Editing an antibody Fv against a Bacillota omega amidase

The target is a putative amidohydrolase, or omega amidase, from Bacillota.

Target sequence: MDKIKVAAVQMPTVADKMENVRAVKDYLDKLKDYKPDFVVLPEMFCCPYQTSNFPVYAEKDGGPVWTQLSEYARQYGIYLIGGSVPEKDDQGSVYNTSYIFDRQGKQTGKHRKVHLFDIDIIGGQNF

Starting heavy and light chains, each numbered sequentially: VH: EVQLVESGGGLVQPGGSLRLSCAASEITFERKVLRWVRQAPGKGLEWVSDIYIKGASEYADSVKGRFSISRDNSKNTMYLQMSDLRAEDTAVYYCARTSDTNFYTFDVWGQGTTVTVSS VL: DIQMTQSPASLSASVGDRVTISCQASQDISDDLNWYQHKPGRAPKLLIFDAKKLHTGVPSRFSGSGSGTHFTLTISSLQPEDIATYYCLQARVFPSTFGGGTKVEIK

Modelled complex:
Amino acid sequence: MDKIKVAAVQMPTVADKMENVRAVKDYLDKLKDYKPDFVVLPEMFCCPYQTSNFPVYAEKDGGPVWTQLSEYARQYGIYLIGGSVPEKDDQGSVYNTSYIFDRQGKQTGKHRKVHLFDIDIIGGQNF
Amino acid sequence: EVQLVESGGGLVQPGGSLRLSCAASEITFERKVLRWVRQAPGKGLEWVSDIYIKGASEYADSVKGRFSISRDNSKNTMYLQMSDLRAEDTAVYYCARTSDTNFYTFDVWGQGTTVTVSS
Amino acid sequence: DIQMTQSPASLSASVGDRVTISCQASQDISDDLNWYQHKPGRAPKLLIFDAKKLHTGVPSRFSGSGSGTHFTLTISSLQPEDIATYYCLQARVFPSTFGGGTKVEIK
Repeated sequence: MDKIKVAAVQMPTVADKMENVRAVKDYLDKLKDYKPDFVVLPEMFCCPYQTSNFPVYAEKDGGPVWTQLSEYARQYGIYLIGGSVPEKDDQGSVYNTSYIFDRQGKQTGKHRKVHLFDIDIIGGQNF
Repeated sequence: EVQLVESGGGLVQPGGSLRLSCAASEITFERKVLRWVRQAPGKGLEWVSDIYIKGASEYADSVKGRFSISRDNSKNTMYLQMSDLRAEDTAVYYCARTSDTNFYTFDVWGQGTTVTVSS
Repeated sequence: DIQMTQSPASLSASVGDRVTISCQASQDISDDLNWYQHKPGRAPKLLIFDAKKLHTGVPSRFSGSGSGTHFTLTISSLQPEDIATYYCLQARVFPSTFGGGTKVEIK
């Protein structure tokens, strides 16, 4: 059985959401010769960690950030674990959400971790 | 060349309803964000609504609760259902879709359909 | 909402003139500004995206500059077909907002 190649991206987050999203492309280009099967993006890679900014960065499911991550997975032929991003629902609640895409850019997973306004223990942490 | 064609405009009384359609001449709505923009007589362009690939939508405050955007990807068509129409909704309505380079930039537009709300 | 203020509201210039249109955002929008050309009875046309990037098929006499809160569209040598109203649009923060437009005419 062949081994599965996984690449975890570490990237700084800047204030401009689209700059963060575009920076993902640069990392994927650098990984081309490695030919990873899975690429993992950081938690909240497109959003600075300040509570007042989370609703401003939030997008509904299937919005532009989701769409660009889907396109990256398809264009590079990878499984993309999209880290997490702020998601809003129709009622204005904001979530810390991870989207997972297959090599065709189809979403195969979605996991809401917490509300961005709720800093409770997730996995046993409370700070 | 992709062309977007709006239709369904016309004269309607205040409080009335109207449904606009936007159809592409080719199959190009797949994987695109779609938009409505309007221009009232003598006024500038005003964003009205966006619809995302999975059907989630955004609305300008001036139309929330009265307008509903939808899409039918199998027909390569987008719709704007307008209800409780008011005189200030009188405008030329344009549809648009996003570019291949990013999903916040709209580079393909229709020529517009006219909605007139008058008593 | 982010207010977008364009100036001037209208201008007249001769063929061959350099034309500059300004757009001011009420808060920092980084480079998330687009420029559109609109002629009556026609579809709006994207000219510049991300403040400075020329859209495919747009003549090189069009250029964009600026970042943050102040942006300009420049037509280096005005042509008769450039008679139109020009709009900036911020694409950083929902809801997207247009400037009031600048009507360009030939003397």

Every structure and binding outcome here is computed, not measured.

Problem 1. The starting design is the first parent. What happens with heavy Y52->V in CDR-H2 and heavy F103->D in CDR-H3?

Solution. Predicted binding is greatly reduced. Both parent rings lie against target P64, with heavy Y52 also covering target G62 and G63, and heavy F103 reaching target T67 and Q68. The variant cannot be placed reliably. Lost aromatic packing is a plausible cause, though neither edit is isolated.

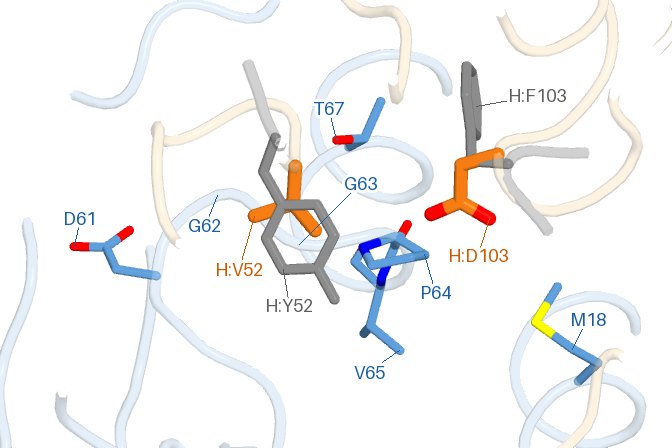
Heavy Y52->V and F103->D are overlaid on the parent's pose near target G62, P64 and T67, with old side chains gray, new ones orange and target residues blue. The close-ups each come from a single predicted structure, whose polar contacts are dashed; a bond that most other predictions lack is treated as absent in the text.

Problem 2. How does heavy Y52->S fare alongside light D50->W in CDR-L2?

Solution. The design is far less likely to bind, by the model. Serine removes the ring beside target G63 and P64, while tryptophan removes the charge that pairs with target R22. No dependable pose emerges, and either loss could be responsible.

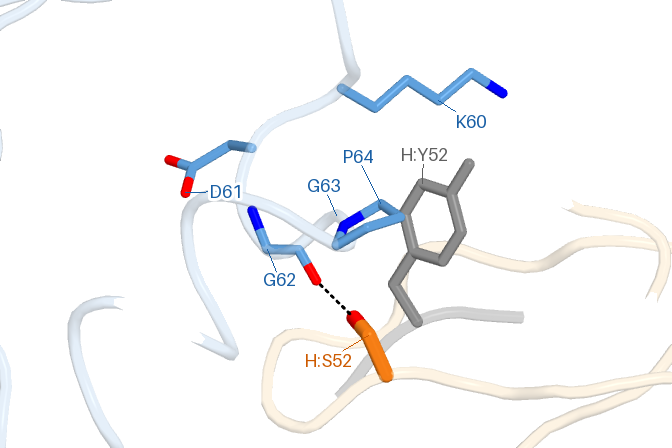
Heavy Y52->S is shown beside target K60 through P64.

Problem 3. What does heavy A56->T in CDR-H2 do?

Solution. Predicted binding is improved, and this becomes the parent. Alanine touches only target K60. Threonine also meets target G62 and hydrogen-bonds to the backbone of target D61, probably securing this loop.

The pose shifts too. Heavy Y52 leaves target K60 and G62, heavy E58 loses its salt bridge to target K88, and light D32 gains one to target R22.

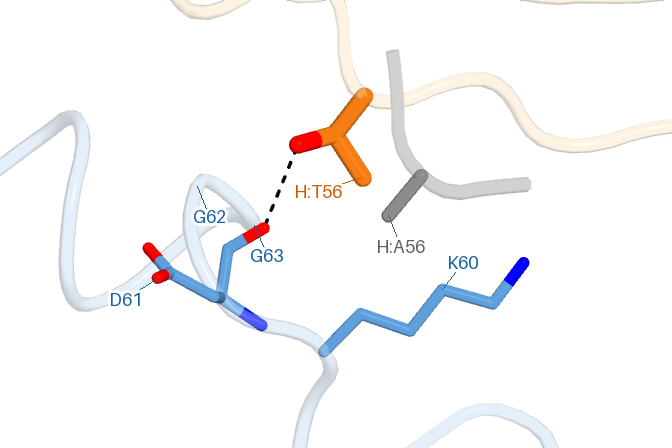
Heavy A56->T is shown with target K60, D61 and G62.

Problem 4. What follows from heavy K54->H in CDR-H2 with light S30->H in CDR-L1?

Solution. Predicted binding falls sharply, and the pose becomes uncertain. In the parent, heavy K54 rests against target W66, forms a salt bridge with target D61 and hydrogen-bonds to target Q107. Light S30 has no stable contact, so suspicion falls on replacing the lysine with a shorter, mostly neutral histidine.

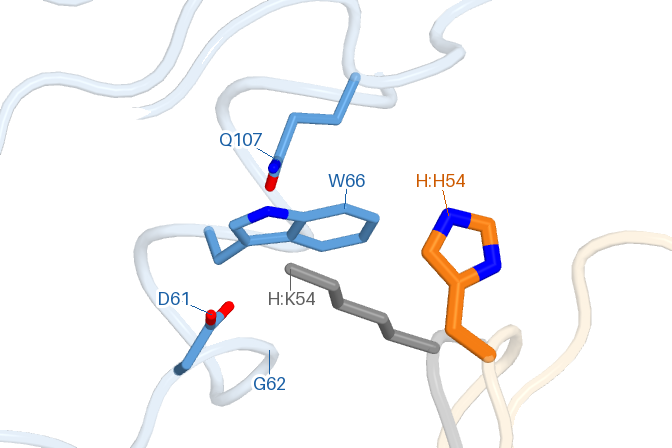
Heavy K54->H is overlaid near target D61, W66 and Q107.

Problem 5. How do heavy Y52->A and T56->S affect the design?

Solution. The model makes binding much less likely. Alanine removes the ring lying on target G63, P64 and T67. Serine keeps a hydroxyl but lacks threonine's methyl group. Both could weaken packing, but without a reliable pose their roles are unresolved.

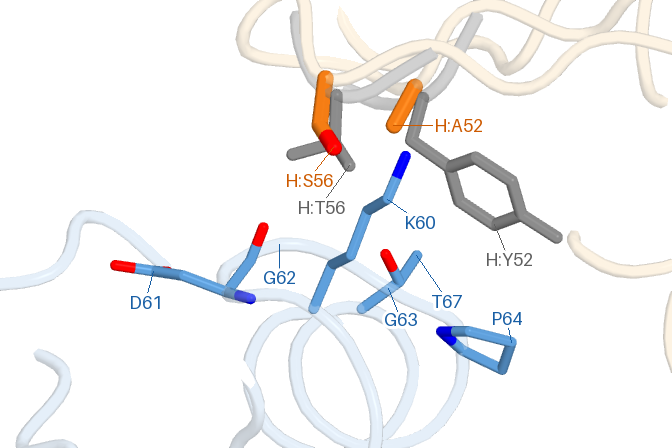
Heavy Y52->A and T56->S are overlaid near target K60, G62 and P64.

Problem 6. What is the effect of heavy K54->F alone?

Solution. Predicted binding is greatly reduced, with no trustworthy pose. Phenylalanine offers hydrophobic surface but cannot reproduce lysine's bonds to target D61 and Q107. Together with round 4, this suggests that the site needs a long, positively charged side chain.

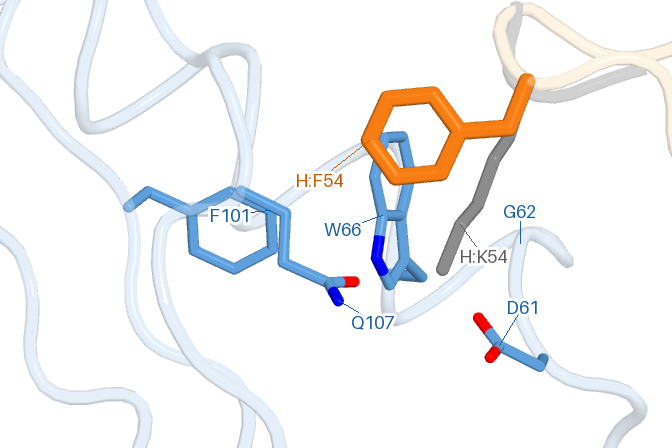
Heavy K54->F is overlaid near target D61, W66, F101 and Q107.

Problem 7. What happens with heavy S57->A in CDR-H2 and light R92->K in CDR-L3?

Solution. Predicted binding is improved, and both edits carry forward. Heavy 57 bonds to target K60 through its backbone, which alanine preserves. Light K92, like the arginine, pairs with target D16 while sitting near the like charge of target R22. These unchanged contacts do not explain the gain.

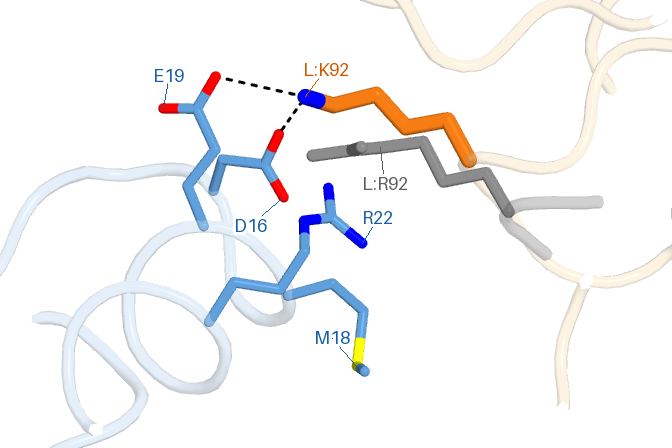
Light R92->K is shown with target D16 and R22.

Problem 8. How do heavy T101->A and F103->Y, both in CDR-H3, fare?

Solution. The design is less likely to bind, by the model. Heavy 101 loses a glancing contact with target Q75. At heavy 103, tyrosine keeps target T67 and Q68 and adds a hydrogen bond to target E71, but leaves target P64. The new bond may not repay the lost packing, although the edits are not separated.

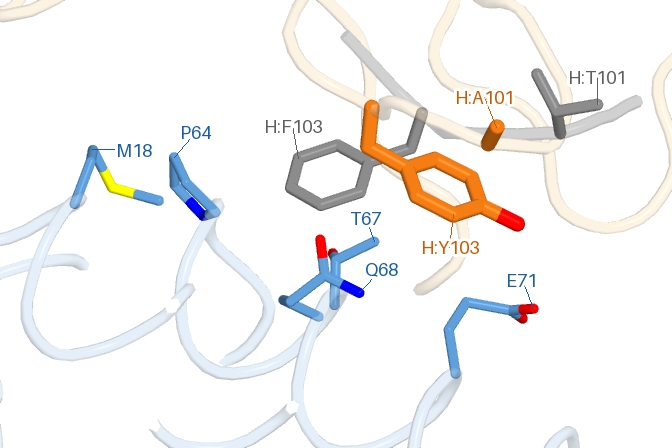
Heavy T101->A and F103->Y are shown with target P64, T67, Q68 and E71.

Problem 9. What comes of heavy R31->Y in CDR-H1 with heavy Y52->Q?

Solution. Predicted binding drops steeply, leaving no clear pose. The parent's heavy R31 hydrogen-bonds to target S70 and pairs with target E71 on a helix. Tyrosine lacks that charge, and glutamine lacks the ring that covers target P64. Either change could matter.

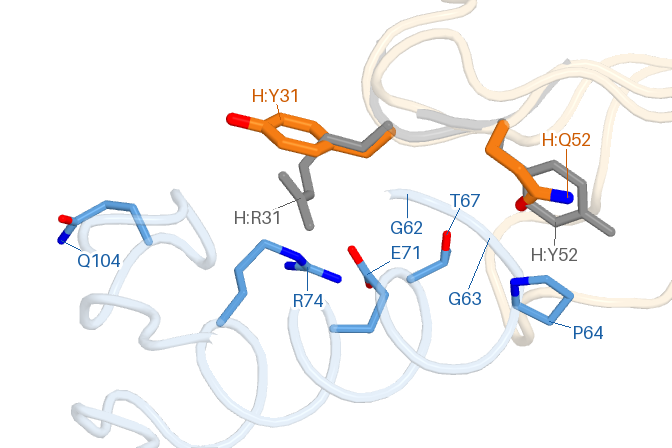
Heavy R31->Y and Y52->Q are overlaid near target P64, E71 and R74.

Problem 10. What about heavy T56->A with light D32->N in CDR-L1?

Solution. Predicted binding is reduced. Alanine gives up target G62 and the bond to target D61, while asparagine trades the salt bridge with target R22 for a hydrogen bond to target D16. The pose shifts, restoring some starting contacts, and light K92 loses its pairing with target D16.

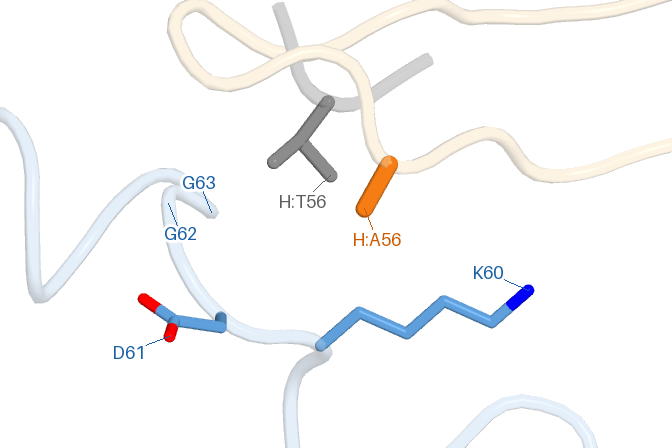
Heavy T56->A is shown with target K60, D61 and G62.

Problem 11. How does heavy T101->S compare with the parent?

Solution. Predicted binding is essentially unchanged, and the parent stays. Threonine only grazes target Q75 and serine makes no lasting contact, so that touch appears dispensable.

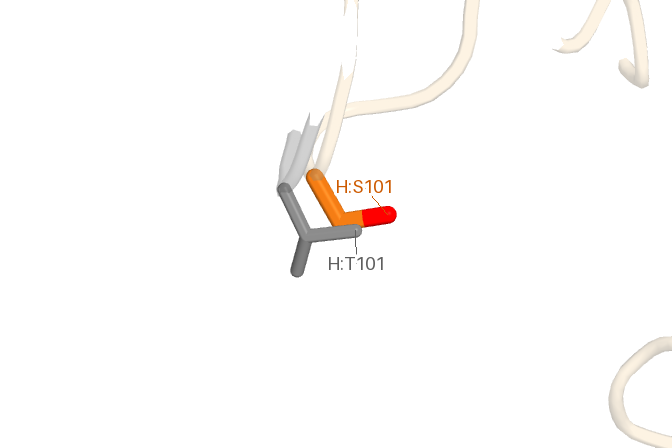
Heavy T101->S is shown with no target residue near enough to draw.

Problem 12. What do heavy R31->V and F103->V do together?

Solution. Binding becomes far less likely in the model. Heavy V31 loses arginine's contacts with target S70, E71 and R74. Heavy V103 still meets target T67 and Q68, adding a bond from its backbone to the latter, but misses target P64. Light K92 also loses its salt bridge. The valines seem too short to replace the originals.

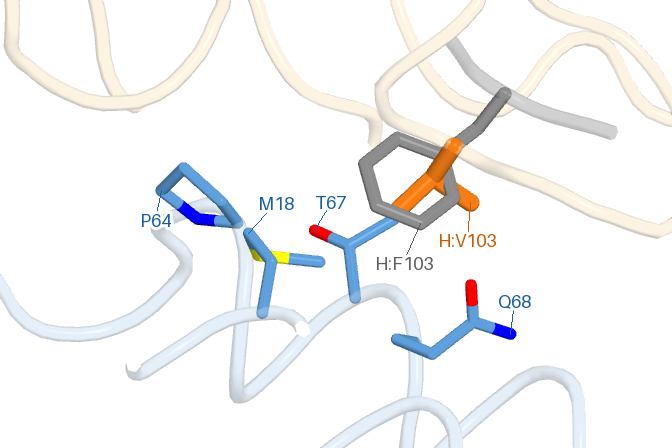
Heavy F103->V is shown with target P64, T67 and Q68.

Problem 13. What does light D32->N do by itself?

Solution. Predicted binding stays about level, so the parent is kept. The salt bridge to target R22 gives way to faint contacts with target D16 and R22. That bridge seems to add little overall, which points to heavy T56->A as the likelier cause in round 10.

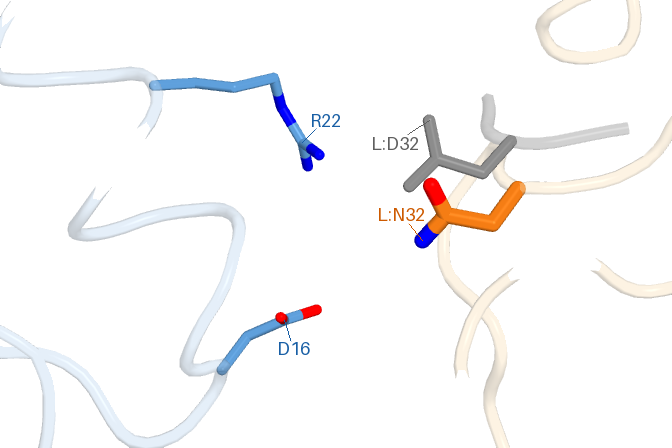
Light D32->N is shown with target D16 and R22.

Problem 14. What happens when heavy T56->A accompanies light K52->D in CDR-L2?

Solution. Predicted binding is greatly reduced. As in round 10, the bond to target D61 disappears, the pose shifts and light K92 parts from target D16. Light 52 has no stable contact before or after, so the contacts leave this larger drop unexplained.

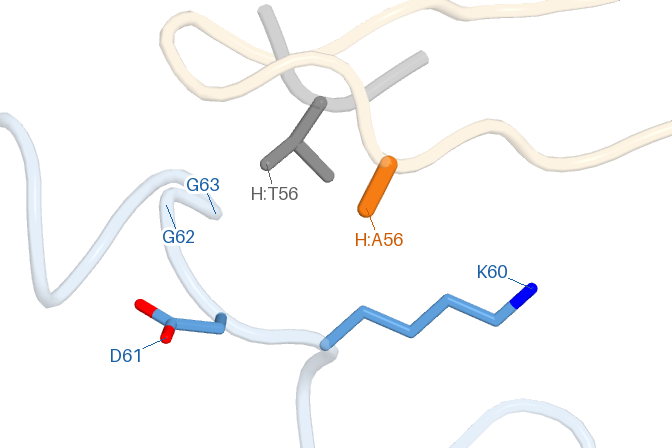
Heavy T56->A is shown beside target K60 through G63.

Problem 15. How does heavy A57->E fare with light D32->Q?

Solution. The design is about as likely to bind, by the model, and neither edit is kept. Heavy E57 retains the backbone bond to target K60. Light Q32 loses the salt bridge and merely brushes target D16, M18 and R22. Both positions appear tolerant.

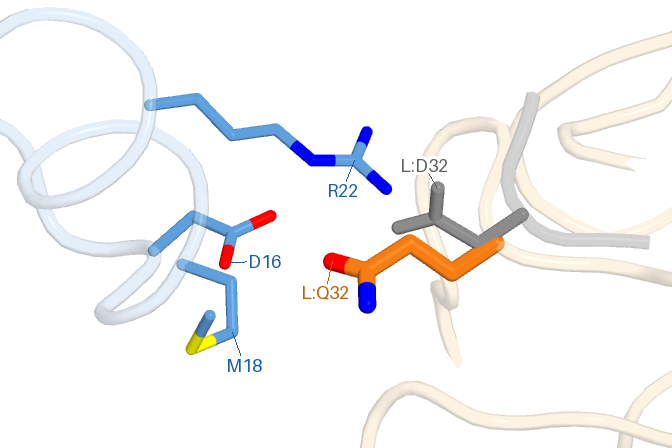
Light D32->Q is shown with target D16, M18 and R22.

Problem 16. What results from heavy Y52->F and E58->D, both in CDR-H2?

Solution. Predicted binding is improved, giving a new parent. Phenylalanine stays on target G63 and P64 but leaves target T67, and the shorter aspartate keeps the salt bridge to target K60. Heavy Y104 gains packing against target M18. This round alone cannot divide the credit.

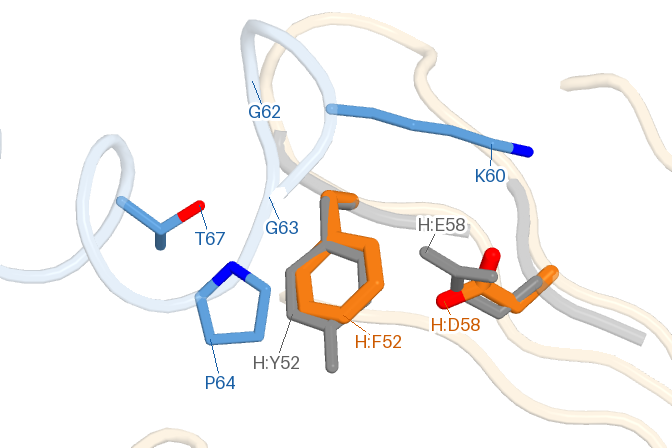
Heavy Y52->F and E58->D are shown with target K60, G63, P64 and T67.

Problem 17. What does heavy F52->Y do with heavy D58 left in place?

Solution. Predicted binding is reduced, so phenylalanine stays. Either ring covers target G63 and P64, but with tyrosine, heavy Y104 loses target M18 and light F94 loses target P64. The hydroxyl is the only chemical difference, and it may disturb the fit of neighbouring loops.

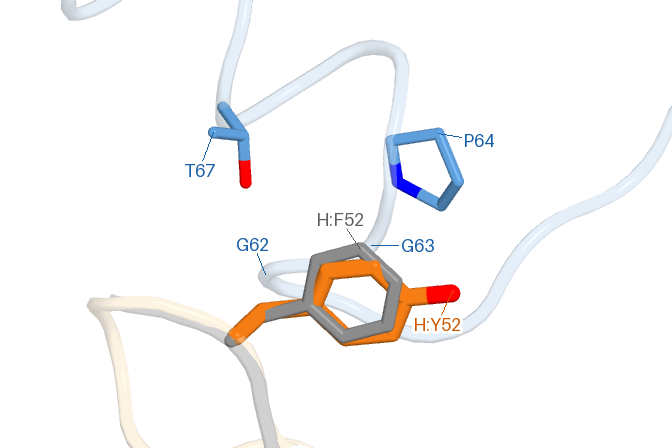
Heavy F52->Y is shown with target G62, G63, P64 and T67.

The best design comes from round 16 and is far more likely to bind than the start, by the model. It carries heavy Y52->F, A56->T, S57->A and E58->D, plus light R92->K, and its interface is confidently predicted.

Final sequences: VH: EVQLVESGGGLVQPGGSLRLSCAASEITFERKVLRWVRQAPGKGLEWVSDIFIKGTADYADSVKGRFSISRDNSKNTMYLQMSDLRAEDTAVYYCARTSDTNFYTFDVWGQGTTVTVSS VL: DIQMTQSPASLSASVGDRVTISCQASQDISDDLNWYQHKPGRAPKLLIFDAKKLHTGVPSRFSGSGSGTHFTLTISSLQPEDIATYYCLQAKVFPSTFGGGTKVEIK

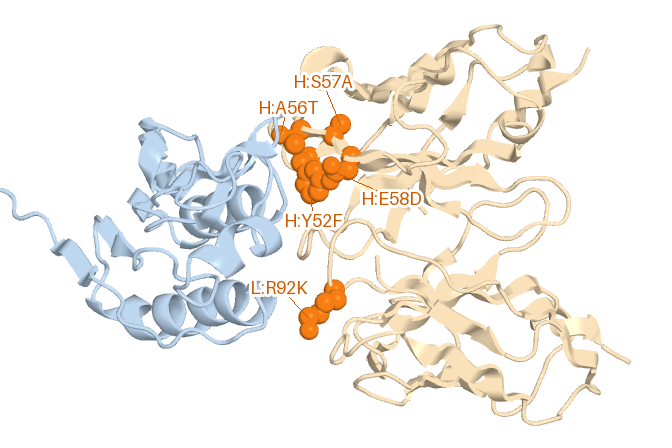
The final complex shows the target in pale blue, the binder in pale orange and side chains that differ from the start as orange spheres.

The predictions favor a binder whose CDR-H2 fits closely along target K60 through P64. That calls for an aromatic ring at heavy 52, preferably phenylalanine, a lysine at heavy 54 for target D61 and Q107, and a threonine at heavy 56 to bond with the loop's backbone. Along the adjoining target helix they favor arginine at heavy 31 and phenylalanine at heavy 103, although that evidence comes from paired edits.

The best model also pairs heavy D58 with target K60 and light K92 with target D16, with their separate contributions unknown. Heavy 57, heavy 101 and light 32 allow some variation. For predicted binding, the edits to avoid are those that remove the rings at heavy 52 and 103, take the positive charge from heavy 31 or 54, or trim heavy 56 to alanine.